Q: The target is the ATP-dependent Clp protease adapter protein ClpS: MTEVSPSLSPKFAVLTRSGSGKTARPARAGDERDEPLRLPDRSSTALLERQEARTKPPPLYQVLLLNDDFTPMEFVVVVLQKFFMMDLEKATQVMLRVHREGRGVCGVYTRDIAATKVELVSSFARMHQHPLQCVMEEA

The starting design is a 74-residue minibinder: QPDEDFLTKGMLDNAEVRARFKEDLVESAGGDERRMRNLVSFARWFARQRPSPKAEELFEEILEALERRYRAAQ

Here is the predicted structure of the unmutated complex.
């Protein structure tokens, strides 16, 4: 039998020989170890509770200005316009709230954005020699 | 530039908005002399964001309201 192709192409002889038992199984997917089997183990329960807490939406933070007796009121208005996208009317209303109530909310943001706003406002105020305080707190 | 429409349309053209704005400024003063000076300075700055005869009238109205509040708090 001169079936030319198989014998003449020794590279394929390997295939016919190994067809019986390519037991090189792919390694198991990690899914089986990762499965959230509700094992009645108290450690597993604690892990699941922590995992649920970590999947909740990240908290939002509000950015506030604090009143002081030395920062000019117009500077506070400028800050609100420049960093918080307020028009003159809104910025003036928020500034007056800061003045009367001791603090006023400038906006609500994710943590990283709120922290950036606090840093930018604080640096701007210090550059202009004003003690204006800007803080953030969980909303 | 600060919002021209606010100074022109919201404050100068609407008596209710103007009265509320003046009242808010006066209440912020609370009769304290330092606060009064700061509010006069602010009112002057505010009126100059868009100088006009109406803005000058608003500034004078604010000055009068602040002065009355100061005298009442003596």
């Amino acid at each position: 039998m001169t079936e030319v192709s198989p014998s003449l192409s020794p590279k394929f002889a390997v295939l016919t020989r190994s067809g019986s038992g390519k037991t090189a199984r792919p390694a198991r997917a990690g899914d089986e170890r990762d499965e959230p089997l509700r094992l009645p183990d108290r450690s597993s329960t604690a892990l699941l509770e922590r995992q649920e807490a970590r999947t909740k939406p990240p908290p939002l933070y509000q950015v506030l200005l604090l009143n002081d007796d030395f920062t000019p009121m117009e500077f506070v208005v400028v800050v609100l316009q420049k960093f918080f996208m307020m028009d003159l009317e809104k910025a003036t209303q928020v500034m007056l709230r800061v003045h009367r109530e001791g603090r006023g909310v400038c906006g609500v943001y994710t943590r990283d954005i709120a922290a950036t706003k606090v840093e930018l406002v604080s640096s701007f105020a210090r550059m202009h020699q004003h003690p204006l305080q800007c803080v953030m707190e969980e909303a | 530039q600060p919002d021209e429409d606010f100074l022109t349309k919201g404050m100068l053209d609407n008596a209710e908005v103007r009265a509320r704005f003046k009242e808010d400024l006066v209440e912020s003063a609370g009769g304290d002399e330092r606060r009064m000076r700061n509010l006069v300075s602010f009112a002057r700055w505010f009126a100059r964001q868009r100088p006009s005869p109406k803005a000058e009238e608003l500034f004078e109205e604010i000055l009068e309201a602040l002065e009355r509040r100061y005298r009442a708090a003596q």

How does it sit on the target?

A: Mostly through its second helix. There Phe42 lies against the target's Met73, Glu74, Val77, Thr92 and Met95, and Trp45 against Glu74, Val77 and Leu88. The binder's Phe46 and Gln49 also meet Leu88, Leu39 meets Met73, and Arg35 meets His99. From the first helix, Phe21 touches target Thr92, Leu25 touches Leu96, and Ser28 makes a backbone hydrogen bond to His99. These structures, and every effect discussed, come from comparing computer predictions rather than from measurement.

Q: Each step alters the template, the best design so far. What does F21L do?

A: Predicted affinity is about the same, so the template stays. Leu21 gives up target Thr92 and only grazes Leu96. The binder shifts, losing some contacts and gaining others, including a salt bridge from its Arg35 to target Asp69. These changes may cancel out.

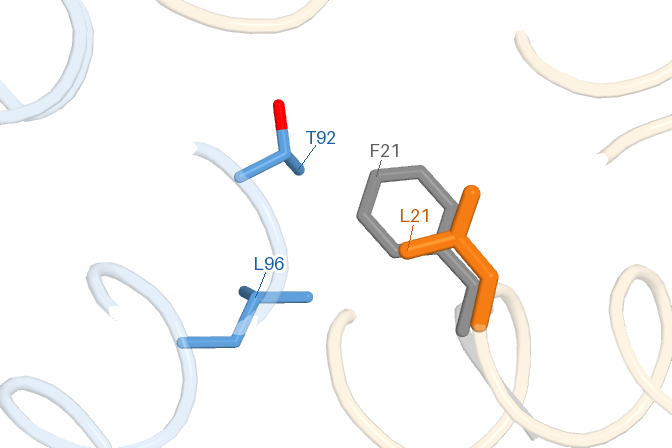
F21L beside target Thr92 and Leu96, with the old side chain gray, the new one orange and target residues blue. Here and below, any dashes link polar atoms that lie close in one sampled model; the description keeps to bonds found in a majority of the models.

Q: What about F42L, in the second helix?

A: Predicted affinity falls sharply. The phenylalanine ring lies in a largely nonpolar patch that includes target Met73, Val77 and Met95, and with leucine the binder cannot be placed reliably. Leucine is hydrophobic too, but probably too small to fill that space.

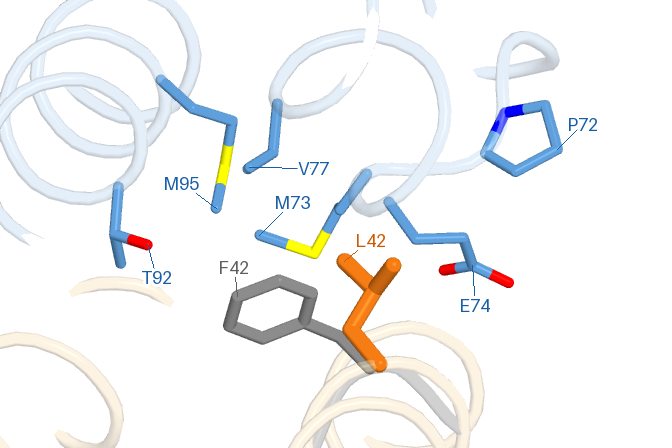
F42L laid onto the template's pose, among target Pro72, Met73, Glu74, Val77, Thr92 and Met95.

Q: And R68K, in the third helix?

A: Computed binding holds about level, and the substitution is left behind. Neither positively charged side chain keeps any contact with the target. The pose moves, bringing binder Phe21 onto target Leu96 and taking Arg35 off His99.

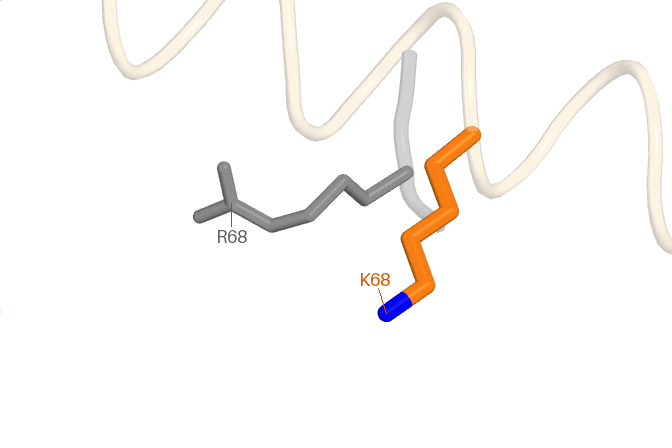
R68K, with no target residue near enough to show.

Q: How does F42I fare?

A: Computed binding goes down steeply. The ring's contacts give way to no dependable pose. Isoleucine branches close to the backbone and likely cannot reproduce a broad, flat aromatic face.

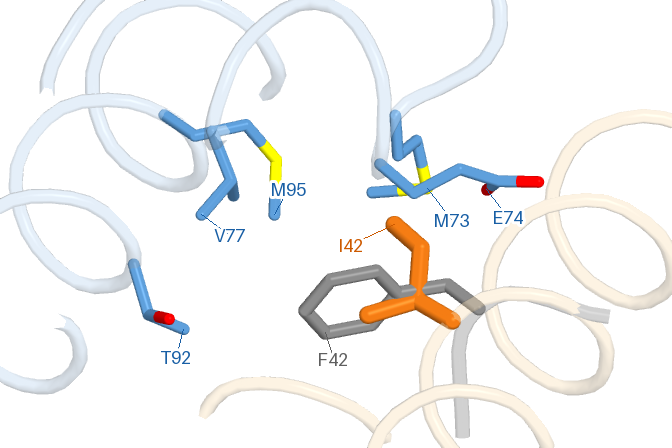
F42I laid onto the template's pose, among target Met73, Glu74, Val77, Thr92 and Met95.

Q: What happens with F6K, in the loop near the binder's N-terminus?

A: Predicted affinity is essentially unchanged, and Phe6 stays. Neither the ring nor the lysine has a lasting contact with the target in this design, which may explain the tolerance.

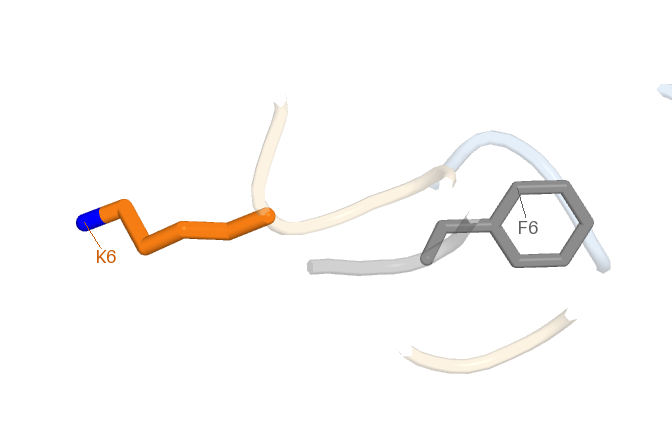
F6K, with the old binder laid onto the new pose and no target residue nearby.

Q: And Q49I?

A: Predicted affinity is lower. Gln49 rests against target Leu88, whereas the isoleucine variant has no trustworthy placement. A nonpolar side chain might seem to suit a leucine neighbor, so that contact alone does not explain the loss.

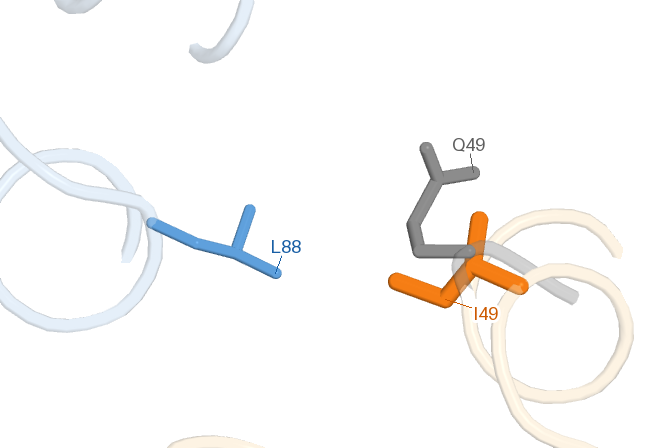
Q49I next to target Leu88.

Q: What does F42V give?

A: A large fall in predicted affinity, with the binder's position uncertain. Valine has even less bulk to offer the patch around target Met73 and Met95. Since leucine, isoleucine and valine all fail here, hydrophobicity seems insufficient without the ring's size and shape.

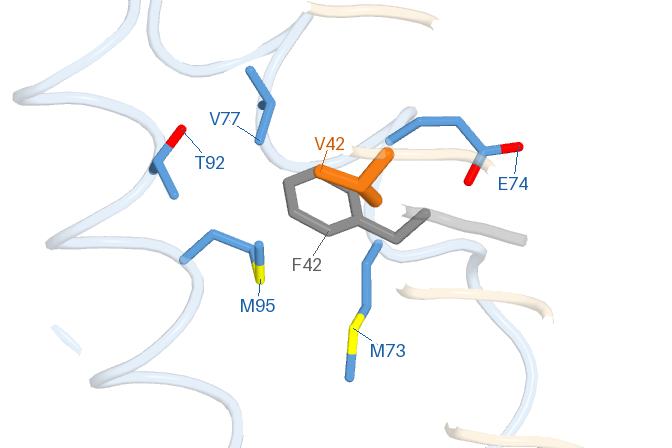
F42V among target Met73, Glu74, Val77, Thr92 and Met95.

Q: What about S28I, in the first helix?

A: Predicted affinity rises greatly, and this variant becomes the template. In place of serine's backbone hydrogen bond to target His99, Ile28 nestles against both Leu96 and His99. The larger, nonpolar side chain plausibly covers the leucine and the histidine ring better than a small polar one can. The binder also shifts, so that its Phe21 reaches Leu96 and its Arg35 leaves His99.

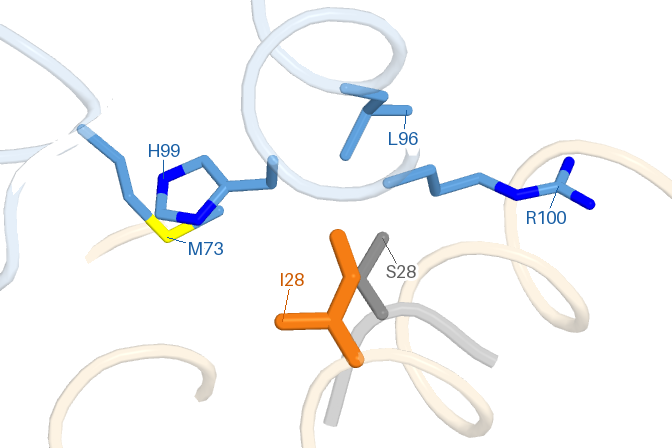
S28I with target Met73, Leu96, His99 and Arg100.

Q: With Ile28 in place, what does F46G do?

A: Computed binding goes down a long way. Phe46 covers target Leu88 and Thr92, and glycine has no side chain to do so. In the altered pose, binder Gln49 loses Leu88 too, although Trp45 gains Val78. Glycine's flexibility may also weaken the helix.

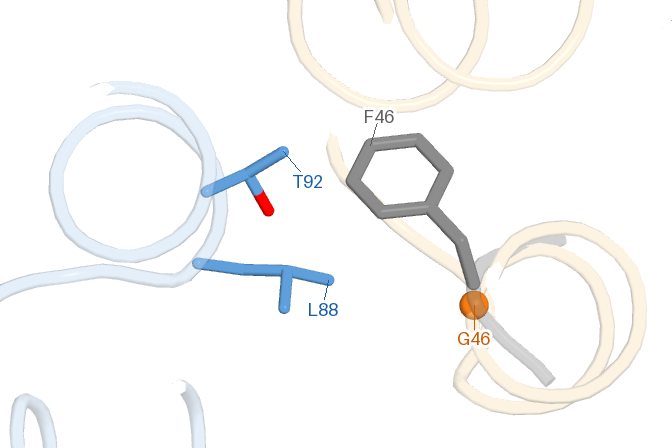
F46G beside target Leu88 and Thr92.

Q: And its neighbor, with W45F?

A: Predicted affinity falls. The smaller ring keeps target Glu74 and Val77 and picks up Val78, but loses Leu88. Tryptophan's double ring appears better at spanning this surface.

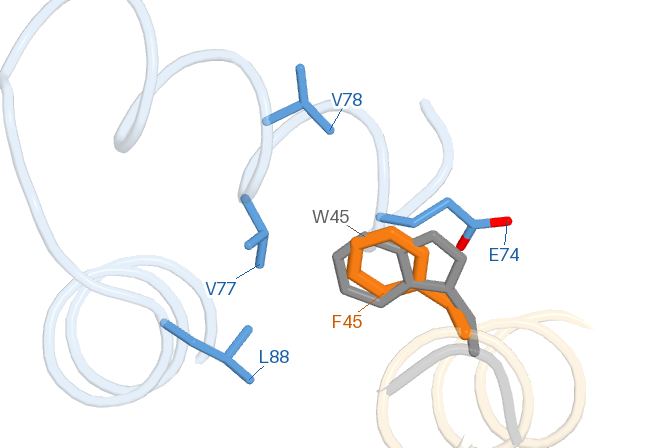
W45F with target Glu74, Val77, Val78 and Leu88.

Q: How does V17T compare?

A: Predicted affinity is much the same, so Val17 remains. Valine makes no consistent contact from this spot in the first helix, and threonine, similar in shape but polar, merely brushes target Glu89.

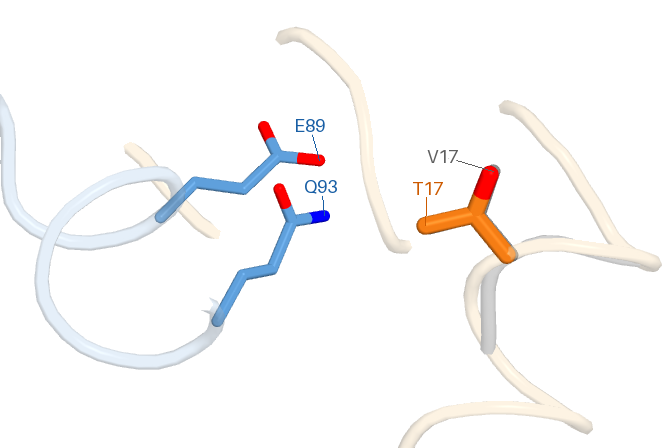
V17T near target Glu89 and Gln93.

Q: What about D32T, in the loop between the first two helices?

A: Predicted affinity is far lower. Neither residue holds on to the target, so the contacts offer no explanation. Aspartate often stabilizes a turn or caps the start of a helix, but such a role here is only a guess.

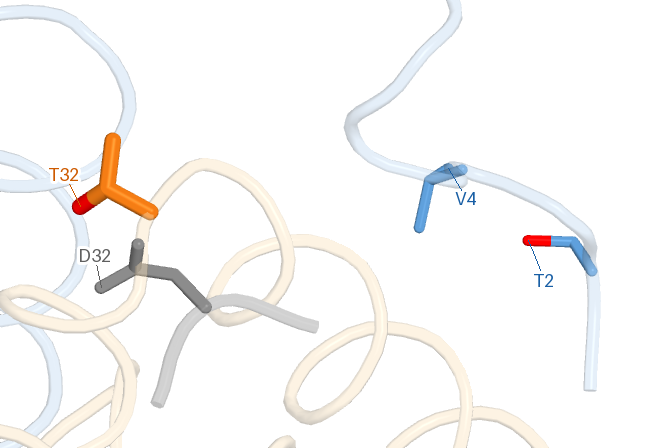
D32T with target Thr2 and Val4.

Q: R20D reverses a charge in the first helix. What follows?

A: Computed binding hardly changes, and the template keeps Arg20. The pose moves, but neither side chain engages the target steadily, so the charge here seems to matter little.

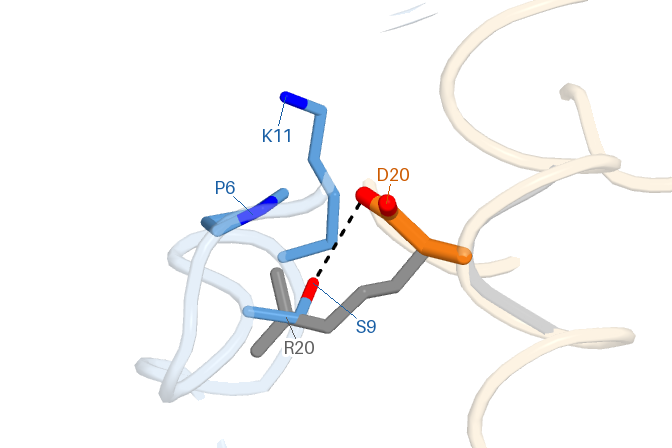
R20D, with the old binder laid onto the new pose, near target Pro6, Ser9 and Lys11.

Q: And E4Y, in the N-terminal loop?

A: Computed binding goes up, and Tyr4 joins Ile28 in the template. Glutamate has no stable contact, while tyrosine lies against target Gln93. As the pose adjusts, binder Leu7 settles against Thr92 and Gln93 and forms a backbone hydrogen bond to Gln93. The ring may anchor the loop along this target helix, widening the interface.

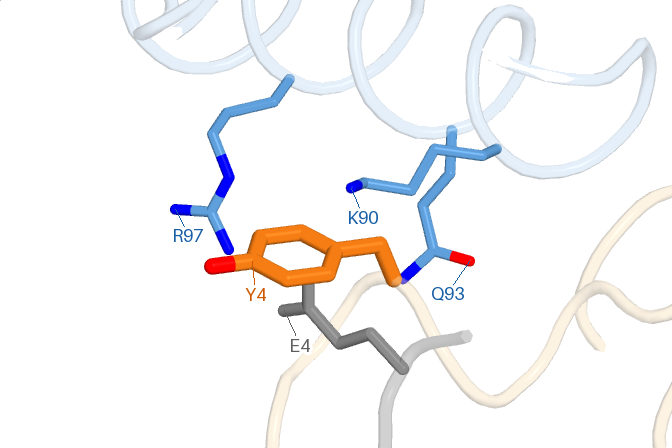
E4Y with target Lys90, Gln93 and Arg97.

Q: What does L39A do to that template?

A: Predicted affinity stays about where it is, and Leu39 is retained. Leucine presses on target Met73, which alanine scarcely reaches. Binder Asp24 and Ile28 gain contact with target Leu96 in this variant, perhaps making up the difference.

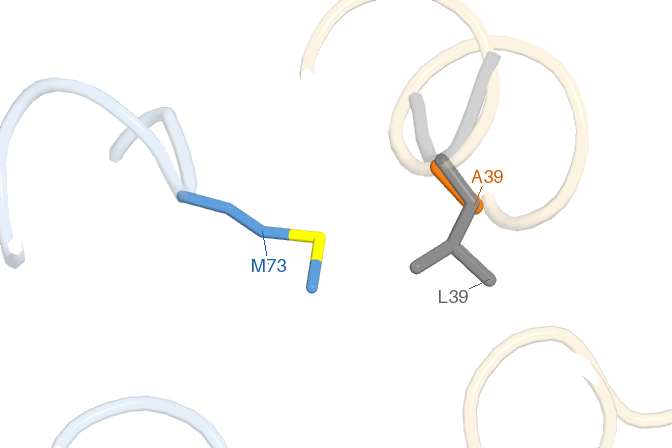
L39A beside target Met73.

Q: How about F6T?

A: Predicted affinity falls. Phe6 only skims target Gln93 in this template, and threonine makes no regular contact. The larger change is next door, where binder Leu7 loses its packing against Thr92 and Gln93 along with its hydrogen bond.

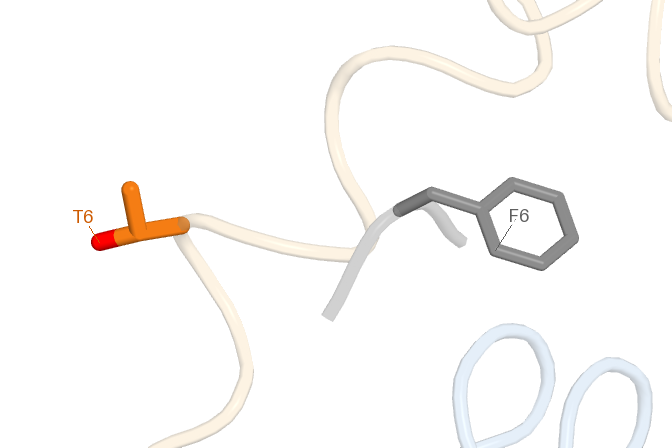
F6T, with the old binder laid onto the new pose and no target residue in range.

Q: And the longer side chain of F6Q?

A: Computed binding goes down as well. The light touch on target Gln93 disappears, and binder Leu7 loses the same contacts. Position 6 may matter once the loop lies on the target, which would fit lysine being tolerated before Leu7 has those contacts to lose.

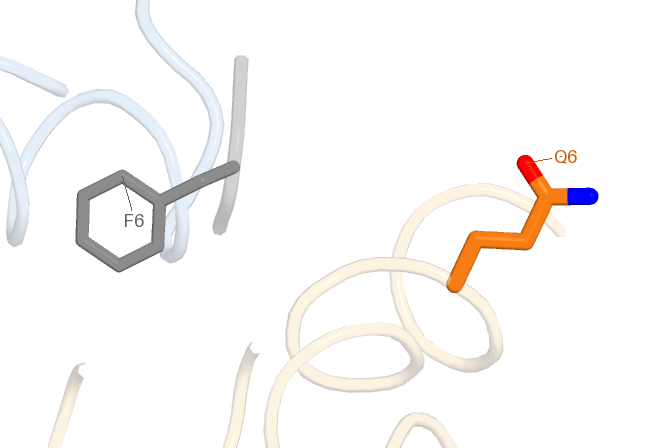
F6Q, with the old binder laid onto the new pose and no target residue close enough to draw.

Q: What does F6Y do?

A: Predicted affinity is higher, and the substitution is carried forward. Tyr6 gives up the faint contact with target Gln93, but binder Leu7 keeps its hold and Pro2 now meets target Arg100, while Phe21 leaves Leu96. An aromatic ring here may help shape the loop, though no direct contact explains the benefit of the hydroxyl.

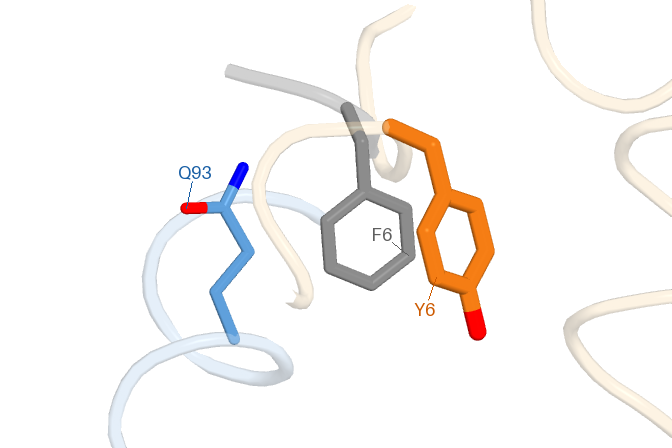
F6Y near target Gln93.

Q: Which design is best overall?

A: The one combining S28I, E4Y and F6Y: QPDYDYLTKGMLDNAEVRARFKEDLVEIAGGDERRMRNLVSFARWFARQRPSPKAEELFEEILEALERRYRAAQ

Its predicted affinity is far higher than the starting design's, and its interface is modelled with confidence.

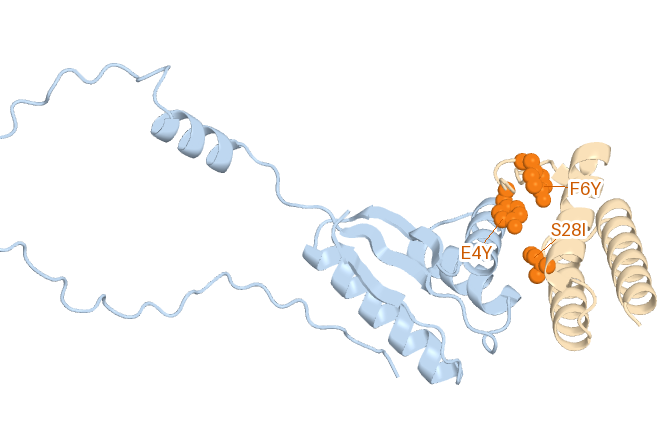
The final complex, with the target pale blue, the binder pale orange and the side chains from E4Y, F6Y and S28I as orange spheres.

Q: So what does this target want from a binder?

A: The predictions favor an aromatic core on the binder's second helix: Phe42 against target Met73, Glu74 and Met95, Trp45 reaching from Glu74, Val77 and Val78 to Leu88, and Phe46 over Leu88 and Thr92. Beside them, glutamine is preferred to isoleucine at position 49.

They also favor nonpolar Ile28 against target His99, and an N-terminal loop that joins the interface. In the final design, binder Tyr4 lies along target Gln93, Leu96, Arg97 and Arg100, and Leu7 holds Thr92 and Gln93, apparently supported by an aromatic residue at position 6, preferably tyrosine. Salt bridges link binder Asp5 to target Arg97 and binder Arg50 to target Glu89, and binder Ser41 hydrogen-bonds to Glu74, although no step tests these polar pairs.

The substitutions tried at binder positions 17, 20, 21, 39 and 68 make little difference to computed binding. The predictions argue against shrinking or removing the core rings, putting threonine or glutamine at position 6 once the loop is engaged, and replacing Asp32 with threonine, even though that residue has no steady hold on the target.